Side-chain swaps in a minibinder designed against RsfS

The target was the ribosomal silencing factor RsfS from Bacteroidia.

Target sequence: MAIKEKKSETKKLLSKVVSSIQDKKGKDIISIDLSKIDNSITNYFVICSASSTTQADAIYDEIMEKVHVDLNIKPFHREGYENSEWILIDYFDLVVHIFLEDVRNFYKLEDLWADGIIKRYQNVD

Starting binder sequence: MSGLLFSVYKALLRAFGYGENGDYEEAKEFLREALETFEEMLEESEDEEVREIIEEAIELIEEMLENFDEAKFKEDIKELMRIIKDLYKAMARQ

The two are predicted to dock like this:
């Protein structure tokens, strides 16, 4: 029961994060389910691309607002929002990465956790 | 994650990125950044379990820097990420 409730809450968080990214036209959205992988600090990653720092900021703000307003969840940590080339939002069970496209292609973080279950989400517009 | 743990996490991700691009000297610089941050965490920690986990991470990074092996780099980063997961769990129990 408690495990099912925790997974349900994390799935709500994941869904809200993805929809918030989509609402601000974030691109190439993936989630990585790492819940069965021994080498990850968190159970889920969400990774997306932004075409500009302005868009990265907008995505960041939308996630923060919608997750707080709709789910009453605040992050444990956030970093990178000042220059917006690579923003991280730590929600404990789920970490969000917002990258400028070139920065994402350089770091290739998907390759570090390629063992996870990757889900790709539709770009909107 | 604590502020220092989050800083280590990000340093290791940067090290991974540079290593995947063949930029091993830059990768080592971020490994040194992670090492310094772990040493700071060790100085601030009083819990024996937390201290032991930090020391495990320090030993691995020191080995990576002393005997750097391109073929093992990705697996060593994965091991550091596992150690960080253990550290996070140990700190959360405090």
């Amino acid at each position: 029961m408690a495990i099912k409730e925790k997974k349900s809450e994390t799935k709500k968080l994941l869904s809200k994060v993805v929809s918030s990214i989509q609402d601000k036209k974030g691109k190439d959205i993936i989630s990585i389910d790492l819940s069965k992988i021994d080498n990850s600090i968190t159970n889920y990653f969400v990774i997306c691309s932004a075409s500009s720092t302005t868009q990265a900021d907008a995505i960041y703000d939308e996630i923060m607002e919608k997750v707080h307003v709709d789910l009453n969840i605040k992050p444990f940590h956030r970093e990178g929002y000042e220059n917006s080339e690579w923003i991280l939002i730590d929600y404990f069970d789920l970490v969000v990465h917002i990258f400028l496209e070139d920065v994402r292609n350089f770091y290739k973080l998907e390759d570090l956790w390629a063992d996870g279950i990757i889900k790709r989400y539709q770009n909107v517009d | 994650m604590s502020g220092l743990l989050f800083s280590v996490y990000k340093a290791l991700l940067r090290a991974f990125g540079y290593g995947e691009n063949g930029d091993y000297e830059e990768a080592k610089e971020f490994l040194r950044e992670a090492l310094e941050t772990f040493e700071e965490m060790l100085e601030e920690s009083e819990d024996e379990e937390v201290r032991e986990i930090i020391e495990e991470a320090i030993e691995l990074i020191e080995e990576m820097l002393e005997n750097f092996d391109e073929a093992k780099f990705k697996e060593d980063i994965k091991e550091l990420m596992r150690i960080i997961k253990d550290l996070y769990k140990a700190m959360a129990r405090q």

All structures and binding outcomes here were computed predictions, untested by experiment.

Round 1. The binder swaps F6M, K10R and F16M were predicted to diminish binding relative to the starting design, which remained the reference. R10 preserved the salt bridge to target E79, while M6 exchanged packing on that residue for target D90. F16 had rested against target L109, D111 and L112, but M16 reached only L112, suggesting that a flexible chain covered this patch less well than a ring.

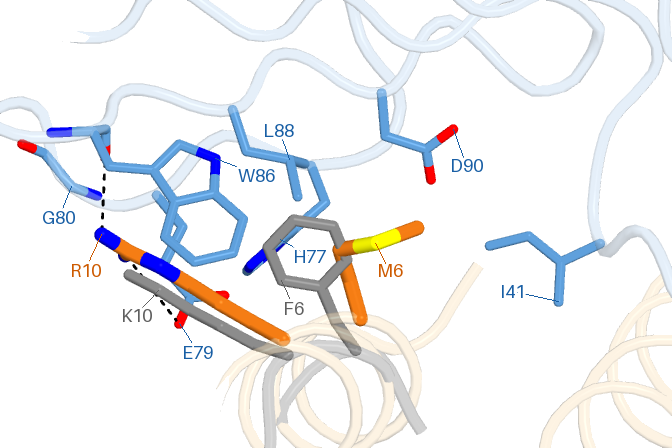
F6M and K10R near target H77, E79, W86, L88 and D90, with old side chains gray, new ones orange and target residues blue. Throughout, dashed lines are the polar contacts of just the one model drawn; the text follows the consensus of the predictions, so the two can differ.

Round 2. For K10A, Y18R and K74V, the predicted effect was negative. Alanine removed the salt bridge from position 10 to target E79, although binder R14 took over the pairing. V74 lacked the lysine's hydrogen bond to the backbone of target D111, while R18 still lay against target F106.

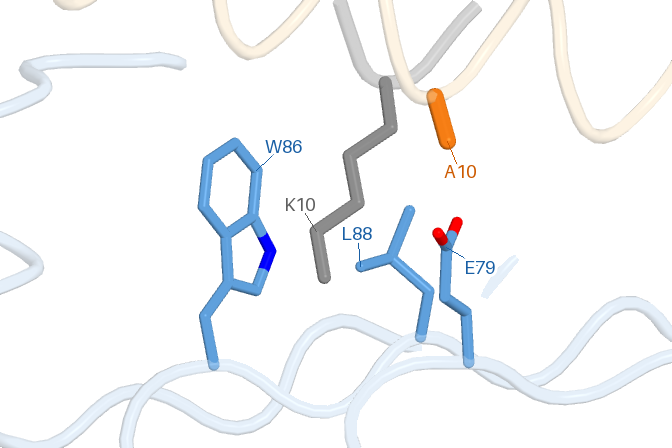
K10A beside target E79, W86 and L88.

Round 3. With N21W and I77A, predicted binding was greatly reduced. N21 had hydrogen-bonded to target K108 and the F106 backbone, and I77 had touched target L112. The variant could not be placed reliably, so its contacts were unknown.

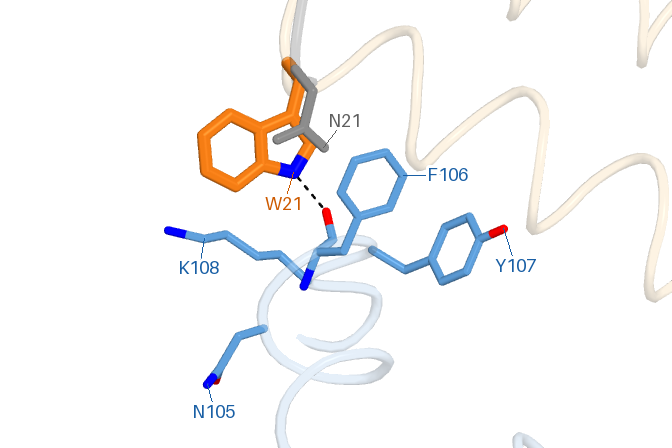
N21W with target N105, F106, Y107 and K108.

Round 4. S2Y and Y9L were predicted to be strongly deleterious. Y9 had spanned a hydrophobic patch formed by target I41, F45 and L88, whereas the shorter leucine met target W113 instead. Y2 found no lasting partner. Uncovering the patch was a plausible cost, though neither swap was tested alone.

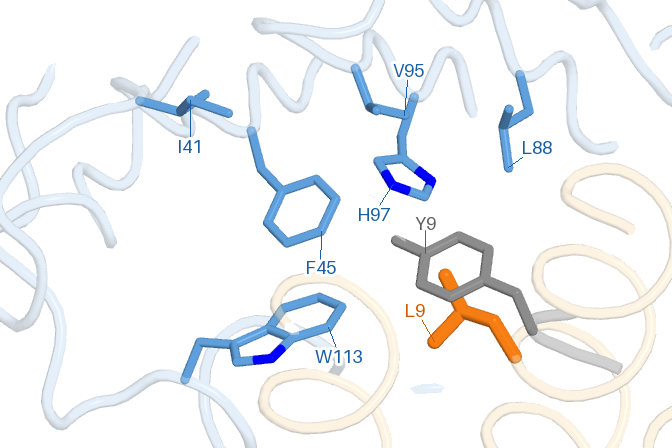
Y9L among target I41, F45, L88 and W113.

Round 5. The predicted effect of M1F and G17N was strongly negative. M1 had touched target I41 and D90 and hydrogen-bonded to the latter through its backbone, but F1 made no steady contact. N17 gained a hydrogen bond to the backbone of target F106, yet binder Y9, K10 and R14 each lost some packing. Adding a side chain at the glycine may have shifted helix 1.

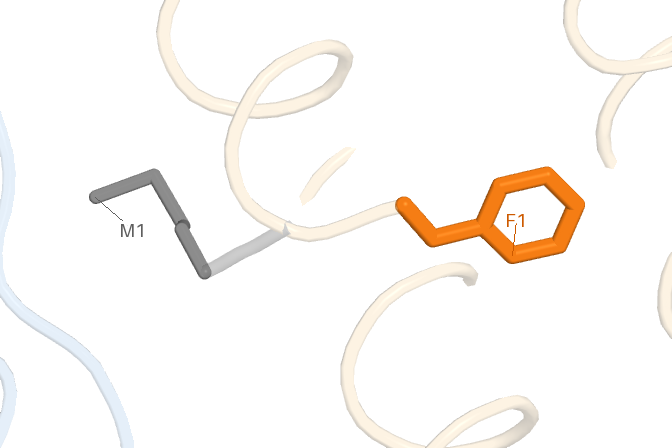
M1F, with the old binder laid onto the new pose.

Round 6. Together, F6Y, F16W and I84M were predicted to boost binding, and the variant became the reference. Y6 kept its ring against target H77 and L88 and added a hydrogen bond to D90. W16 stayed on target D111 and L112 while gaining hydrogen bonding to the backbone at Y107 and K108. M84 only grazed target I41, where isoleucine had packed. The likeliest benefit came from rings that could both cover surface and donate a hydrogen bond.

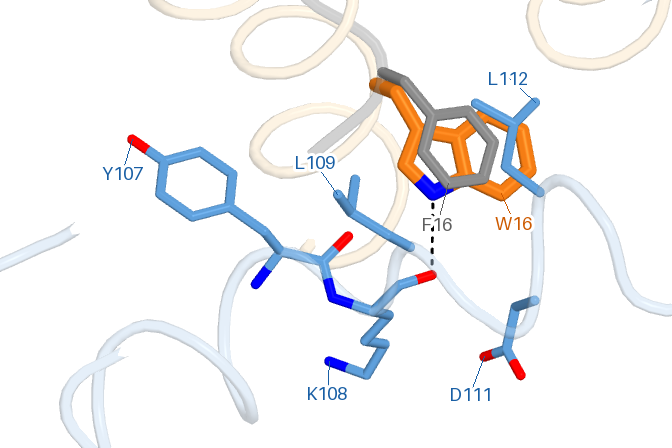
F16W beside target Y107, K108, L109, D111 and L112.

Round 7. Predicted binding was improved by R82K and A92L, and both were carried forward. K82 reproduced the arginine's packing on target D38 and N39 and its salt bridge to D38. L92, near the end of helix 4, reached target F76 and F92, which alanine had not engaged. This new hydrophobic contact seemed the more probable contributor.

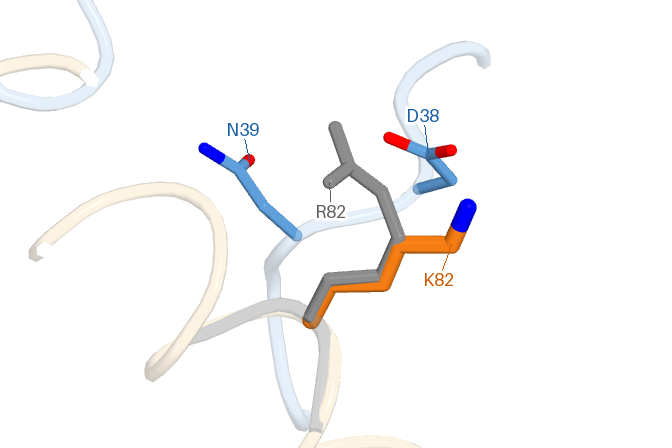
R82K next to target D38 and N39.

Round 8. Y6M and W16K were predicted to diminish binding sharply. M6 packed against the target but could not replace the tyrosine's hydrogen bond to target D90. K16 merely brushed target Y107, K108 and L112, giving up the tryptophan's packing and backbone hydrogen bonding.

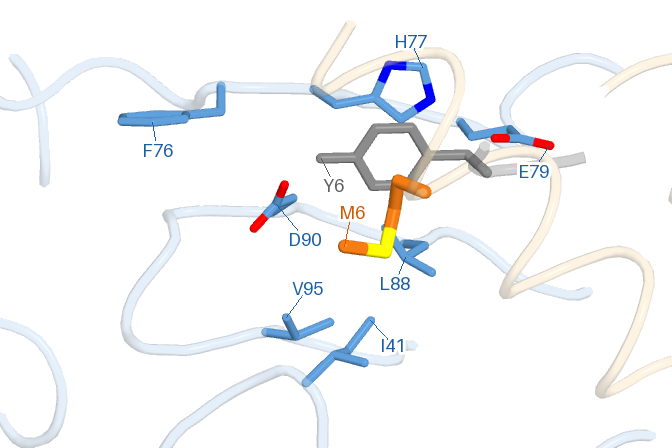
Y6M among target I41, H77, L88 and D90.

Round 9. The combination of Y6S, R14V and G17M had a strongly negative predicted effect. No dependable bound structure emerged, leaving the cause uncertain. The swaps removed the ring facing target H77, L88 and D90, shortened a side chain that had reached target W86 and Y107, and added bulk near target F106.

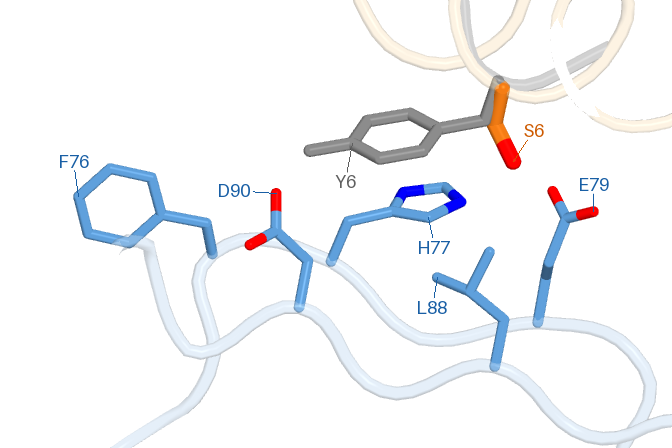
Y6S near target H77, L88 and D90, with the variant laid onto the earlier design's pose.

Round 10. W16F and Y88W were predicted to be deleterious. F16 still covered target D111 and L112, and W88 still covered target I41 and F92. However, position 16 lost its hydrogen bonding to the target backbone, and position 88 its bond to target D90. Aromatic packing alone apparently did not replace those polar links.

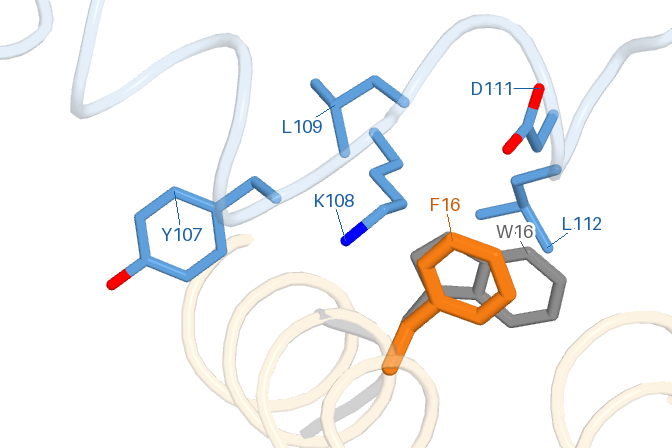
W16F alongside target Y107, K108, D111 and L112.

Round 11. After K10M, L13Q and Y18H, predicted binding was reduced. M10 still touched target W86, but without an amino group it lost the hydrogen bond to that residue's backbone and the salt bridge to target E79. L13 had nestled among target W86, L109 and W113. Glutamine hydrogen-bonded to W113 but left W86, and its amide probably suited this hydrophobic site poorly. H18 stayed on target F106.

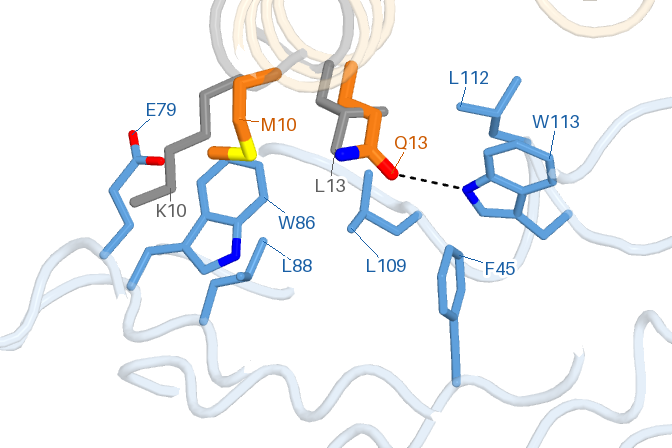
L13Q and K10M with target E79, W86, L109 and W113.

Round 12. The predicted effect was negative for W16N, E20N and K78T. N20 removed a negative charge close to target D111, which in principle relieved repulsion. But N16 retained only the contact with target L112, and T78 scarcely reached that leucine, where K78 had packed. These losses presumably outweighed any relief.

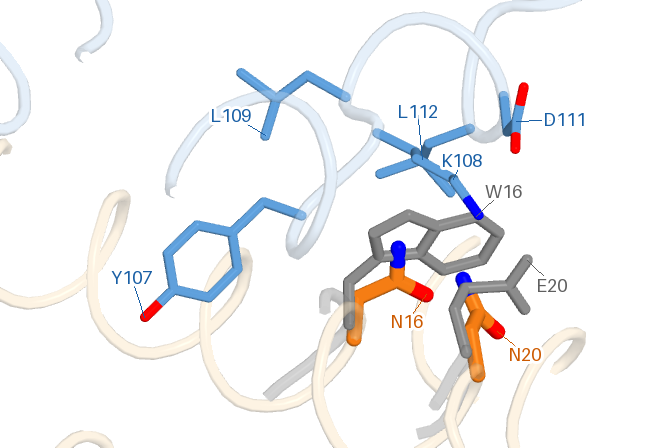
W16N and E20N near target Y107, K108, D111 and L112.

Round 13. Y6L, L13A and W16Y were predicted to diminish binding. L6 kept target L88 but lost H77 and D90, and the small A13 no longer reached target W113. Y16 hydrogen-bonded to target D111 in place of the backbone at Y107 and K108. Binder K10 also lost its salt bridge, so several causes were possible.

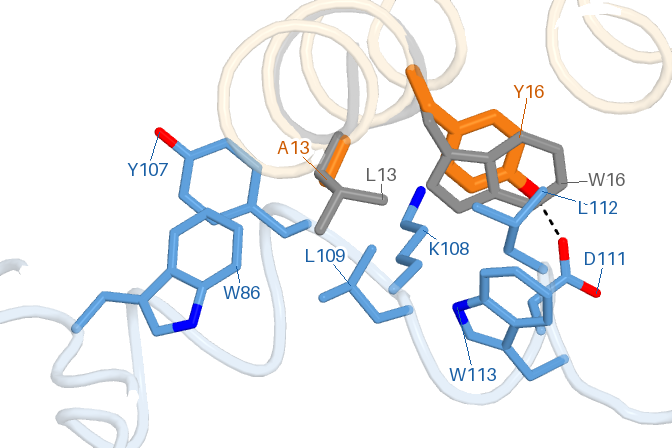
W16Y and L13A among target W86, K108, L109, D111, L112 and W113.

Round 14. G3D and K89Y were predicted to be beneficial, giving a new reference. Neither original residue had made steady contact. D3 only skimmed target H77, whereas Y89 lay against target F92 and hydrogen-bonded to the backbone of target I41, making it the likelier source of the gain.

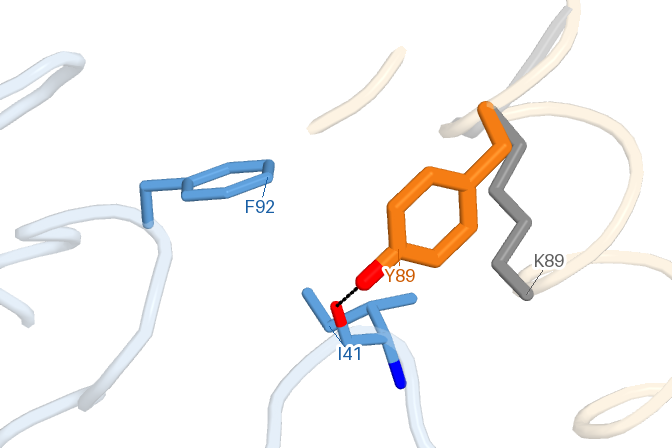
K89Y beside target I41 and F92.

Round 15. N21Q and Y89F left predicted binding essentially unchanged, and the reference was kept. Q21 preserved the packing and backbone hydrogen bond at target F106 but lost the bond to target K108. F89 stayed on target F92 without bonding to target I41. The missing hydrogen bonds therefore appeared dispensable.

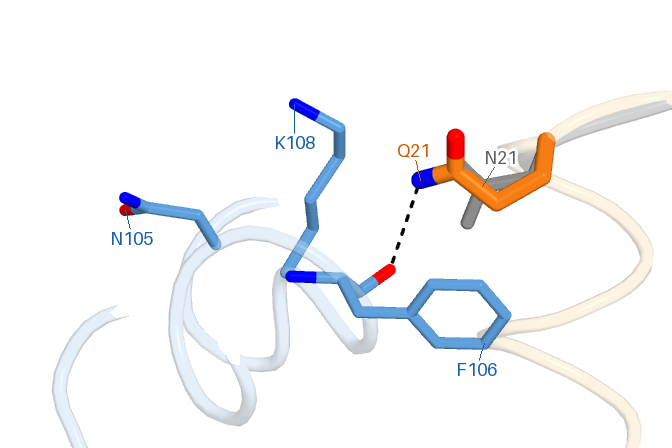
N21Q with target N105, F106 and K108.

Round 16. For L5F, R14K and Y88K, the predicted effect was positive, and all three entered the reference. F5 reached target I41, which L5 had not steadily touched, and K14 kept the arginine's contacts with target W86 and Y107. Like the tyrosine, K88 lay along target I41 and F92, but it replaced the hydrogen bond to target D90 with a salt bridge and also bonded to the I41 backbone, which binder Y89 released. Lysine's hydrocarbon stem and charged tip seemed well matched to this mixed surface, although its contribution was not isolated.

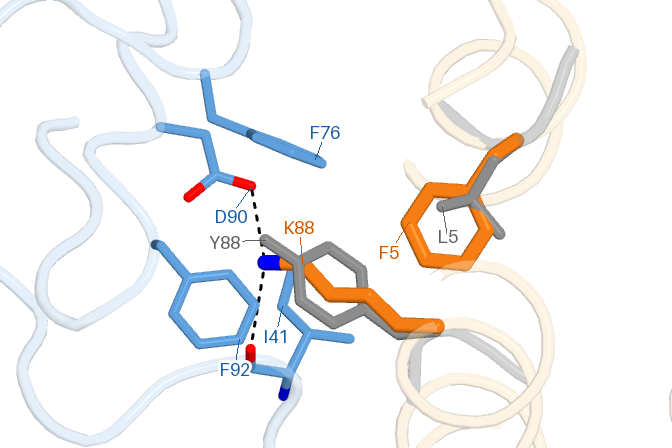
Y88K and L5F near target I41, F76, D90 and F92.

Round 17. Predicted binding was reduced with Y18I and L92Y. I18 held target F106 but lost Y107, and binder Y92 held target F76 but lost target F92. Each side chain thus stopped bridging neighboring aromatic rings, a possible reason for the decline.

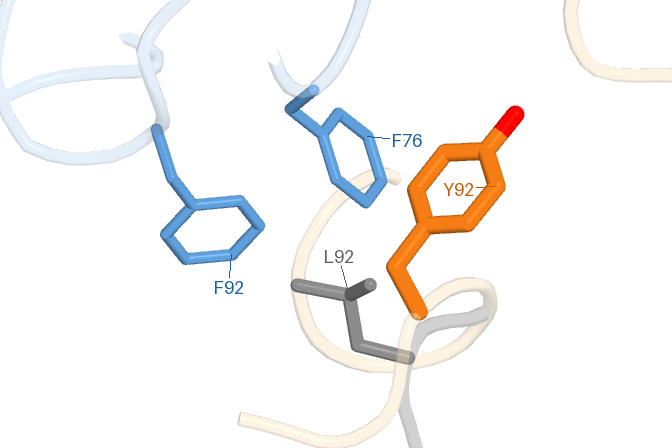
Binder swap L92Y beside target F76 and F92.

Round 18. Y18L, N21R and L92F were predicted to be deleterious. Again, binder position 18 lost target Y107 and position 92 lost target F92, suggesting that leucine fitted the latter site better than a ring. R21 touched target F106 without the asparagine's hydrogen bond, and binder W16 lost its bonding to the target backbone.

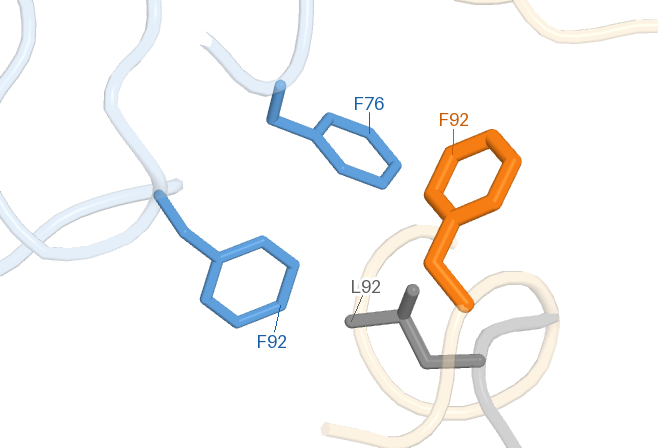
Binder swap L92F beside target F76 and F92.

Round 19. The swaps L13I, Y18K and N21K had a negative predicted effect. I13, branched closer to its backbone than leucine, missed target W113. Both lysines touched target F106, but K18 lost target Y107 and K21 lacked the backbone hydrogen bond. New polar contacts from binder K78 and K85 evidently did not compensate.

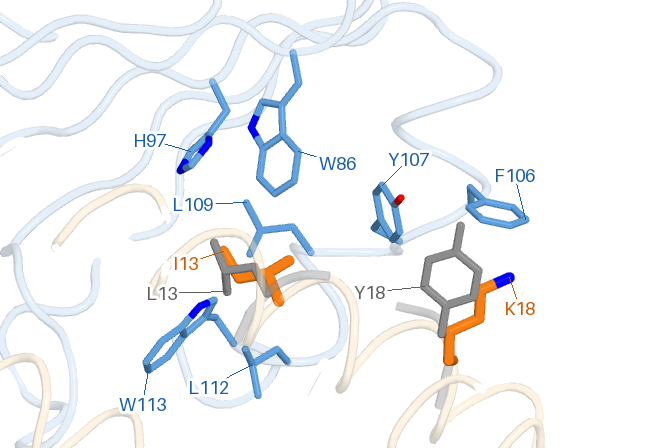
L13I and Y18K among target W86, F106, Y107, L109 and W113.

The best design was the reference from round 16, with predicted binding greatly improved over the start and a confidently modelled interface. It carried G3D, L5F, F6Y, R14K, F16W, R82K, I84M, Y88K, K89Y and A92L.

Final binder sequence: MSDLFYSVYKALLKAWGYGENGDYEEAKEFLREALETFEEMLEESEDEEVREIIEEAIELIEEMLENFDEAKFKEDIKELMKIMKDLKYAMLRQ

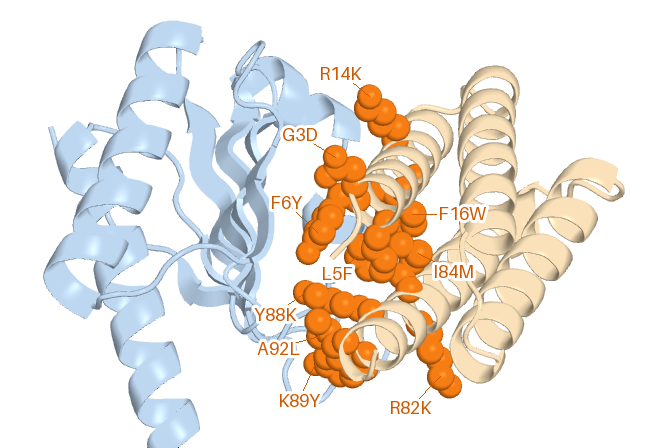
The whole final complex, with the target pale blue, the binder pale orange and side chains that differ from the start as orange spheres.

The predictions favored an interface carried by binder helices 1 and 4, although preferences at single positions were inferred from grouped swaps. On helix 1, they favored Y9 against target I41 and L88, with binder F5 alongside, and L13 among target W86, L109 and W113. Rings able to donate hydrogen bonds suited position 6 (tyrosine, to target D90) and position 16 (tryptophan, to the target backbone at Y107 and K108). Lysine at 10 paired with target E79, tyrosine at 18 spanned target F106 and Y107, and an amide at 21 bonded to the target F106 backbone.

On helix 4, the predictions favored a positive charge at 82 for target D38, lysine at 88 for target D90, an aromatic ring at 89 for target F92, and leucine at 92 for target F76 and F92. They disfavored variants that removed the rings at binder positions 6, 9 or 16, made 13 smaller, polar or differently branched, added bulk at G17, or placed a ring at 92.